# Reshaping a nanobody against an archaeal DUF424 protein

The surface this nanobody covers is a small patch where a loop runs into a helix, beside the target's N-terminus. The loop offers a glutamate and several nonpolar side chains, while the helix presents both positive and negative charges. The target is a DUF424 family protein from a Candidatus Woesearchaeota archaeon.

Target sequence: MIFVKEHIHNNRKLLAICDGNLIGKIFEEGDKILNVSKNFYHGEPMFEKDILKLIEDNILLNIVGDESIKFALKNELIDKKGIIRIKNIPHAMLL

Starting nanobody: EVQLVESGGGVVQPGGSLRLSCVASRIPIRDNSMAWYRQTPGNQRDWLATINDEGETMYADSVKGRFTVSRDNAKNTVYLQMNSLRPEDTALYYCRDVTWGYWGQGTLVTVSS

Backbone model:
């Protein structure tokens, strides 16, 4: 399941989009840390069509997990070159 | 103005069943995802179940196997069948149009012996 949590950052909408099974976990690799904190990522599960309806031109995205990244790539929301992996967990942001 | 109106709440014994209804007005729901939430005093609303326009469903672990969400697009209505009710299911139950973000006013469910 893909979980979506809406935030407001500097008067812009931000969607935290995350694979549900990753929420609450911390991944470390070298000096890099991916903290999938509940407070930031534990929103509500949504179907992909409903997530797309939340997307607008000036939106910020923070996306974690294989399912969530696959959804974002399929819908051209992110560039493949912007994906960072920590313990093979993909993370991308649209700024 | 768009309204979502929940009904079917009441008092029931542990192990009992209730069926909640949510009737939408001034929007057709046939193309929308619809969801059920519940809230206890002093807490955030908890997501329970979602049904999309194609009839696919998702459930919170706390209600999976006991609650069933369904829809009747001809009646512009979504349902929550609640079985094997427990005292911890006592809450104000809300319907939501997930697609457009509308909320109902809620219907109270009390499970007590």
């Amino acid at each position: 399941m893909i979980f979506v949590k809406e935030h407001i950052h500097n008067n812009r909408k931000l969607l935290a989009i995350c694979d549900g099974n990753l929420i609450g976990k911390i991944f470390e690799e070298g000096d890099k840390i991916l903290n999938v904190s509940k407070n930031f990522y534990h929103g509500e599960p949504m179907f992909e069509k409903d997530i797309l309806k939340l997307i607008e031109d000036n939106i910020l995205l923070n996306i974690v997990g294989d399912e969530s990244i696959k959804f974002a790539l399929k819908n051209e929301l992110i560039d493949k070159k912007g994906i960072i992996r920590i313990k093979n967990i993909p993370h991308a942001m649209l700024l | 103005e768009v309204q979502l109106v929940e009904s079917g709440g009441g008092v029931v014994q542990p192990g009992g069943s209730l069926r909640l209804s949510c009737v939408a007005s001034r929007i057709p729901i046939r193309d929308n995802s619809m969801a059920w939430y519940r809230q206890t005093p002093g807490n955030q609303r908890d997501w329970l179940a979602t049904i999309n326009d194609e009839g696919e469903t998702m459930y919170a672990d706390s209600v999976k196997g006991r609650f069933t969400v369904s829809r009747d697009n001809a009646k512009n209505t979504v349902y929550l069948q609640m079985n094997s009710l427990r005292p911890e299911d006592t809450a104000l139950y809300y319907c939501r149009d997930v697609t457009w973000g509308y909320w109902g006013q809620g219907t109270l469910v009390t499970v007590s012996s």

Nothing here is measured: every structure and every effect on binding is a computed prediction. Residues are numbered sequentially along each chain, without an antibody numbering scheme.

In the starting model, the nanobody's framework and all three binding loops (CDRs) take part. Its Y37 and R96 engage target E44, W47 rests on target P45, and T50, N52, E56 and M58 gather around target F47. At the target's helix, nanobody S33 meets D50 and nanobody D53 meets K49.

Each trial makes one or two swaps in the parent sequence, the best nanobody so far, and is compared with it.

## Trial 1: E56→D

Problem: If E56→D were made, would predicted binding suffer?

Solution: No, it would hold steady. This CDR2 residue lies against target F47 as either glutamate or the shorter aspartate, so the extra carbon seems dispensable. The parent sequence stays.

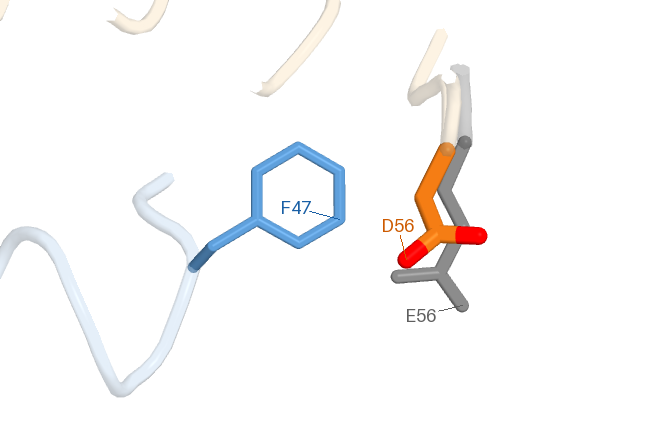
E56→D beside target F47, with the old side chain gray, the new one orange and target residues blue. Throughout, dashed lines are the polar contacts of just the one model drawn; the discussion ignores those that don't recur across predictions.

## Trial 2: G55→R

Problem: Is it true that G55→R would leave predicted binding unaffected?

Solution: Yes, essentially. Neither glycine nor arginine makes a lasting target contact from this CDR2 position, which probably explains why so large a change matters so little. The swap is not kept.

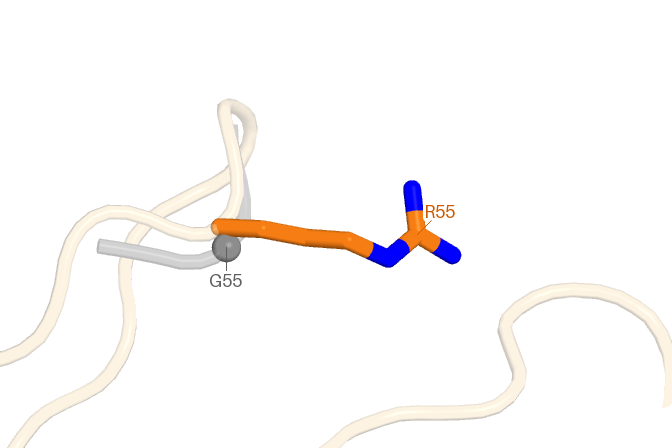
G55→R, with no target residue near enough to draw.

## Trial 3: S33→L/M58→V

Problem: Is the S33→L/M58→V variant predicted to be the better binder?

Solution: No, it is predicted far worse, and the model cannot place it reliably. In the parent, CDR1's S33 hydrogen-bonds to target D50, while CDR2's M58 spans target M1, P45, M46 and F47. Leucine has no hydroxyl and valine lacks methionine's reach, so either swap could be responsible.

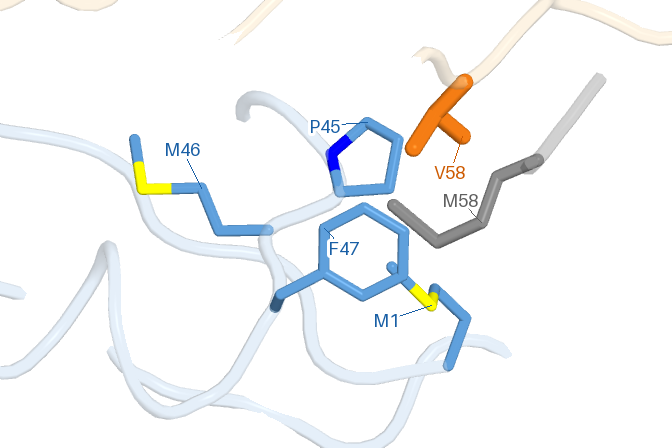
M58→V with target M1, P45, M46 and F47.

## Trial 4: D53→E/T99→W

Problem: Would making D53→E/T99→W hurt predicted binding?

Solution: Yes, it would suffer. CDR2 position 53 keeps its salt bridge to target K49. In CDR3, T99 only grazes target D50 and K53, whereas tryptophan leans on that lysine. These contacts do not explain the decline, and both swaps are dropped.

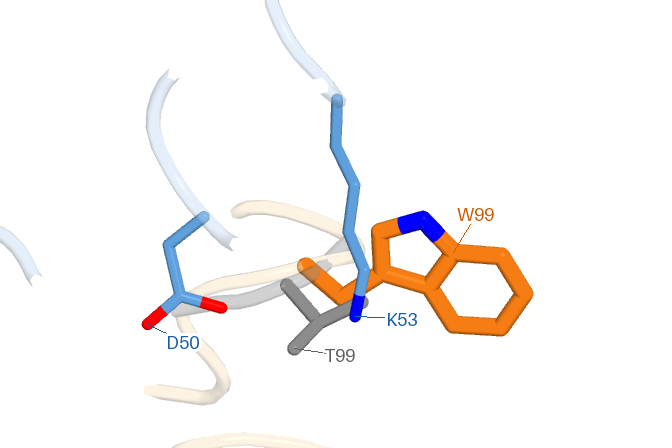
T99→W with target D50 and K53.

## Trial 5: Y59→V

Problem: Is it true that Y59→V would leave modelled binding unchanged?

Solution: Yes, it stays about the same. Tyrosine and valine both just brush target M1 from the end of CDR2, suggesting that the ring contributes little. The parent sequence stands.

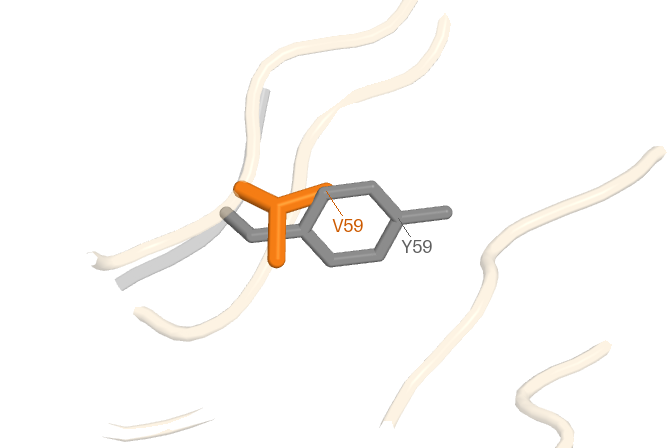
Y59→V, with no target residue close enough to show.

## Trial 6: S33→D/T57→G

Problem: Is S33→D/T57→G predicted to bind better than the parent?

Solution: No, far worse, with no trustworthy docking arrangement. Aspartate would replace the hydrogen bond to target D50 with two neighboring negative charges. T57 only skims target F47, but glycine could loosen CDR2, so the blame cannot be assigned.

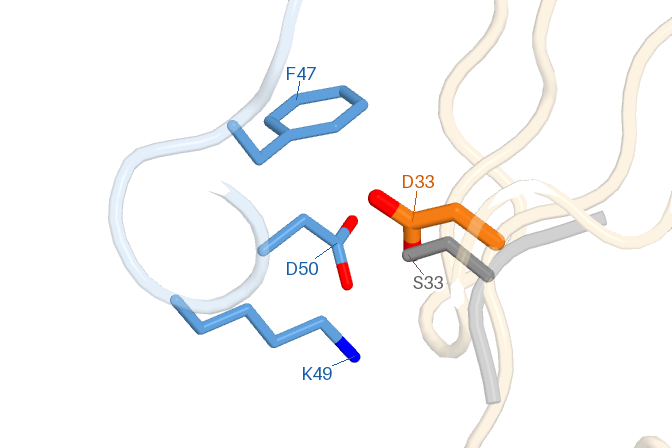
S33→D with target F47, K49 and D50.

## Trial 7: S33→K

Problem: If S33→K were made, would predicted binding suffer?

Solution: Yes, severely, and the complex becomes uncertain. Lysine looks like a natural partner for target D50, yet this swap alone does the damage. A long side chain probably cannot fit where serine makes its short hydrogen bond.

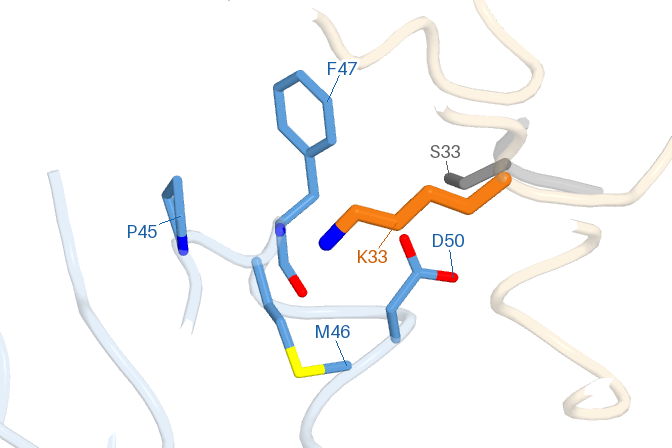
S33→K laid onto the parent's pose, with target P45, M46, F47 and D50.

## Trial 8: M58→L/T99→S

Problem: Would M58→L/T99→S leave predicted binding unaffected?

Solution: No, it would drop, and the model settles on no dependable pose. Branched leucine may not follow target M1, P45, M46 and F47 as flexible methionine does. Serine also removes a methyl group near target D50 and K53, so the cause remains open.

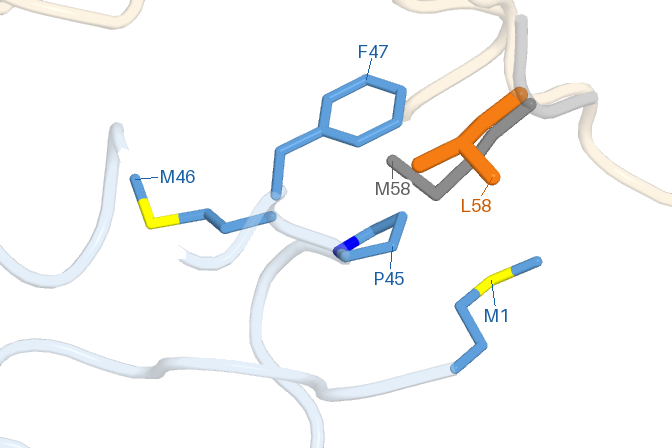
M58→L with target M1, P45, M46 and F47.

## Trial 9: W100→G

Problem: Is the W100→G variant predicted to be the better binder?

Solution: Yes, by a wide margin. Neither residue holds a steady target contact, so direct contacts do not explain the gain. Removing the bulky ring and freeing the backbone may let CDR3 settle more comfortably.

This variant becomes the parent sequence. In its model, neighboring V98 lies against target E44 and M46, and T99 hydrogen-bonds to target D50.

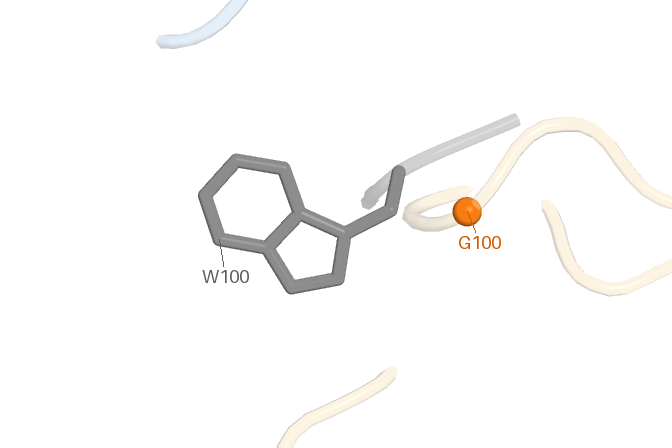
W100→G, with no target residue within drawing range.

## Trial 10: S33→L/R96→Y

Problem: If S33→L/R96→Y were made, would modelled binding suffer?

Solution: Yes, greatly. L33 touches target M46 but gives up the hydrogen bond to target D50. In CDR3, Y96 still rests on target E44 but cannot form arginine's salt bridge.

Elsewhere, nanobody T50 leaves target F47, and N52 replaces T99 in bonding to target D50. Nanobody D53 gains a salt bridge with target K53 but sits near the like-charged D50. The new contacts apparently cannot repay the losses.

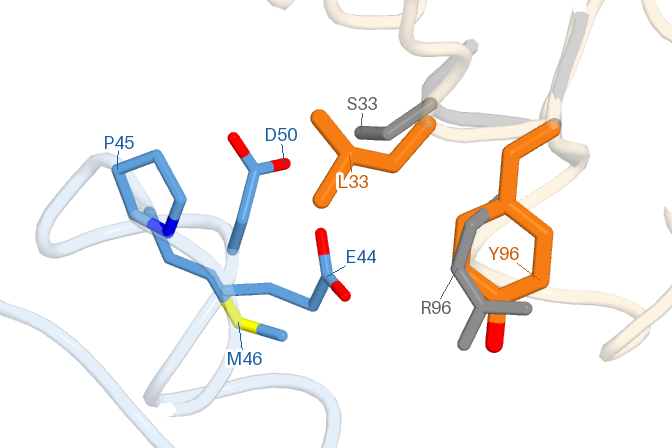
S33→L/R96→Y with target E44, P45, M46 and D50, the old binder laid onto the new pose.

## Trial 11: E54→D/E56→I

Problem: Is it true that E54→D/E56→I would leave predicted binding unaffected?

Solution: Yes, essentially. CDR2 position 54 forms a salt bridge with target K49 using either acid, and isoleucine takes over the contact with target F47. A greasier neighbor for that ring brings no evident benefit, and the parent stays.

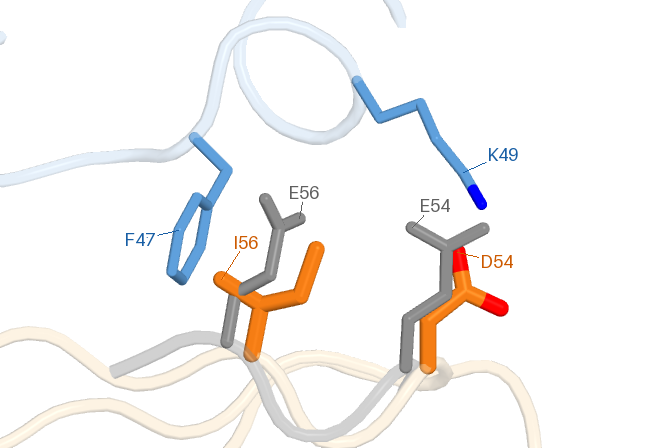
E54→D/E56→I with target F47 and K49.

## Trial 12: N52→Q/D53→P

Problem: Is N52→Q/D53→P predicted to be the stronger binder?

Solution: No, it is predicted worse. Glutamine preserves asparagine's contact with target F47, but proline loses the salt bridge to target K49 and restricts the CDR2 backbone. That makes proline the likelier cause, though neither swap is tested alone.

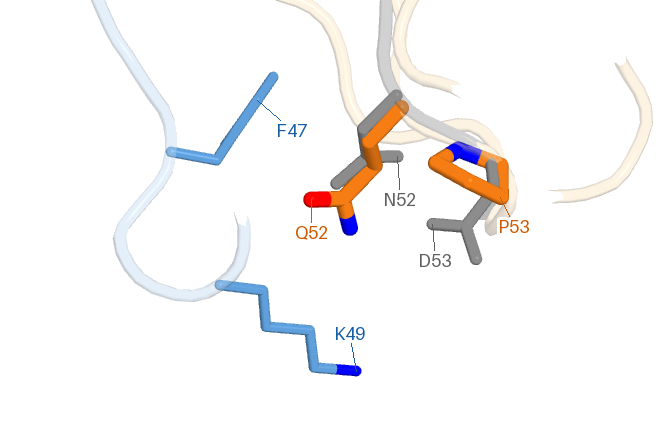
N52→Q/D53→P with target F47 and K49.

## Trial 13: S33→T/T50→V

Problem: Would making S33→T/T50→V weaken predicted binding?

Solution: Yes, sharply. T33 keeps the hydrogen bond to target D50, V50 adds target P45 to its F47 contact, and nanobody W47 reaches target F3. However, in CDR3, V98 loses target E44 and T99 loses its bond to target D50. The added methyl groups may nudge the nanobody out of register, and extra nonpolar contact does not compensate.

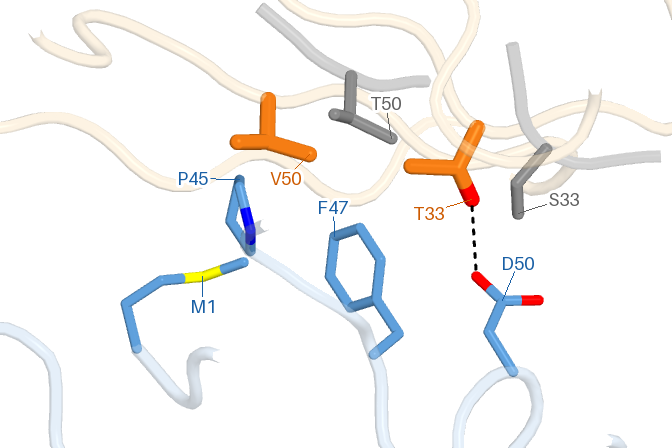
S33→T/T50→V with target M1, P45, F47 and D50.

## Trial 14: V98→K

Problem: Is it true that V98→K would leave computed binding unaffected?

Solution: No, it would fall steeply. Lysine forms a salt bridge with target E44 in place of valine's snug contact with E44 and M46. Three other contacts also disappear: nanobody R96's packing against target E44, W47's with target M1, and E54's salt bridge to target K49. With R96 already supplying a positive charge, a compact nonpolar residue seems more useful here.

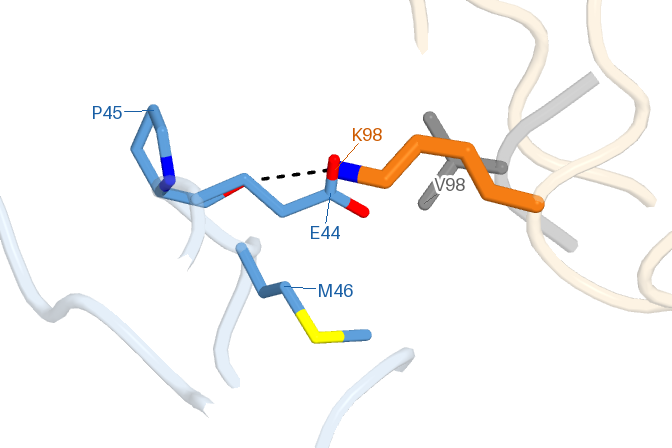
V98→K with target E44, P45 and M46.

## Trial 15: E56→S

Problem: Is the E56→S variant predicted to be the better binder?

Solution: No, it is predicted comparable, and is not kept. Even serine stays against target F47, suggesting that this contact needs neither a charge nor a long side chain.

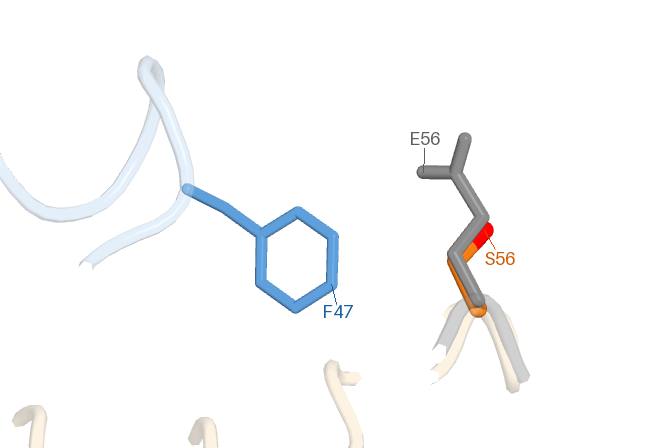
E56→S beside target F47.

## Trial 16: S33→H

Problem: If S33→H were made, would predicted binding suffer?

Solution: Yes, heavily. Histidine touches target M46 and D50 but hydrogen-bonds to target E44 instead, and the pose shifts. Nanobody W47 and T50 gain contacts with target E44, and nanobody Q44 bonds to target K5. Meanwhile, nanobody Y37, W47 and T50 lose their packing against target E44, M1 and F47, respectively. Like lysine, the ring seems too large for the original fit.

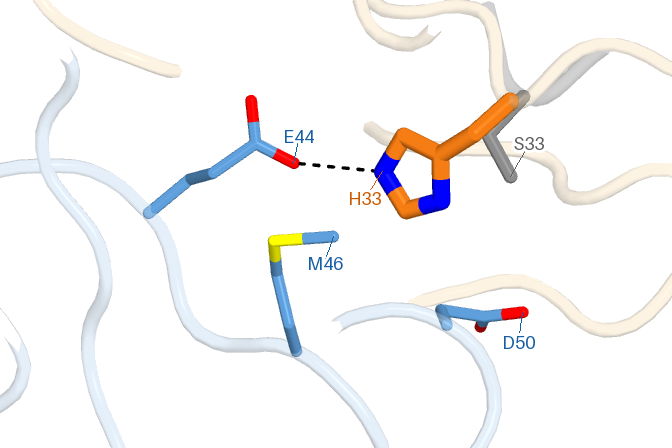
S33→H with target E44, M46 and D50, the old binder laid onto the new pose.

## Trial 17: E54→K/E56→N

Problem: Would E54→K/E56→N leave predicted binding unaffected?

Solution: No, it would rise. K54 has no steady target contact, so the salt bridge from this position to target K49 is gone. N56 stays against target F47, and nanobody T99 now rests on target K53.

The contacts do not fully explain the gain. Removing two acids from a crowded, negative CDR2 might ease repulsion, but neither swap can take sole credit. Both enter the parent sequence.

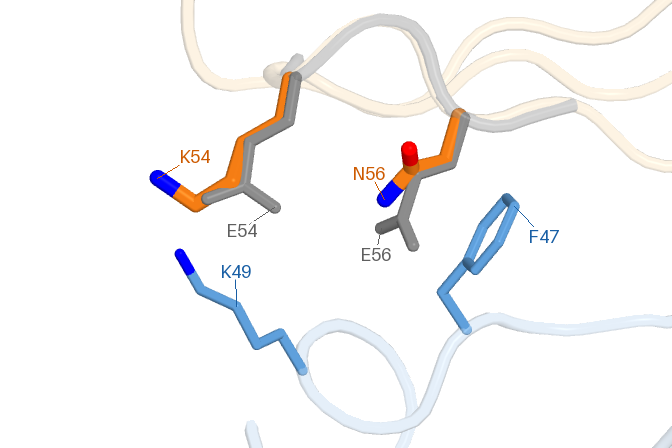
E54→K/E56→N with target F47 and K49.

## Trial 18: S33→D/Y59→F

Problem: Is S33→D/Y59→F predicted to be the better binder?

Solution: No, it is predicted far worse, and its placement is unreliable. Position 59 has only a glancing contact with target M1 and tolerated valine earlier. Suspicion therefore falls on aspartate, which would put a negative charge where serine bonds to target D50.

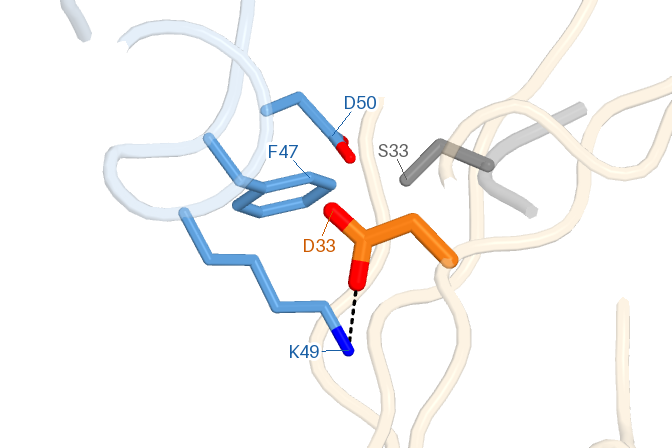
S33→D with target F47, K49 and D50.

## What this target wants

The best design carries E54→K/E56→N/W100→G. It is predicted to bind far better than the starting nanobody, with a confidently modelled interface.

Final nanobody: EVQLVESGGGVVQPGGSLRLSCVASRIPIRDNSMAWYRQTPGNQRDWLATINDKGNTMYADSVKGRFTVSRDNAKNTVYLQMNSLRPEDTALYYCRDVTGGYWGQGTLVTVSS

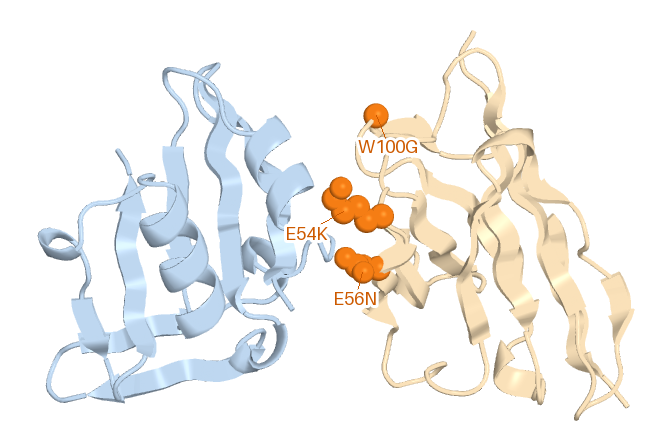
The final complex, with the target pale blue, the nanobody pale orange and side chains that differ from the start as orange spheres.

The predictions favor a small serine at nanobody position 33, facing target D50. Every variant that replaces it fares far worse, although only lysine and histidine are tested alone.

Along the target's loop, the models favor a flexible methionine at nanobody position 58, with W47, T50 and N52 helping to cover the nonpolar patch. Target E44 is held by the nanobody's aromatic Y37, positive R96 and compact V98. At the helix, an acid at nanobody position 53 pairs with target K49, while T99 bonds to target D50 and rests on K53. Of these positions, only 98 is changed in isolation, so the others are less firmly established.

Glycine is strongly favored over tryptophan at nanobody position 100, and K54 with N56 is favored as a pair. Positions 55, 56 and 59 appear tolerant. The predictions argue against bulk or charge at 33, lysine at 98, and gaining new contacts at the expense of the existing fit.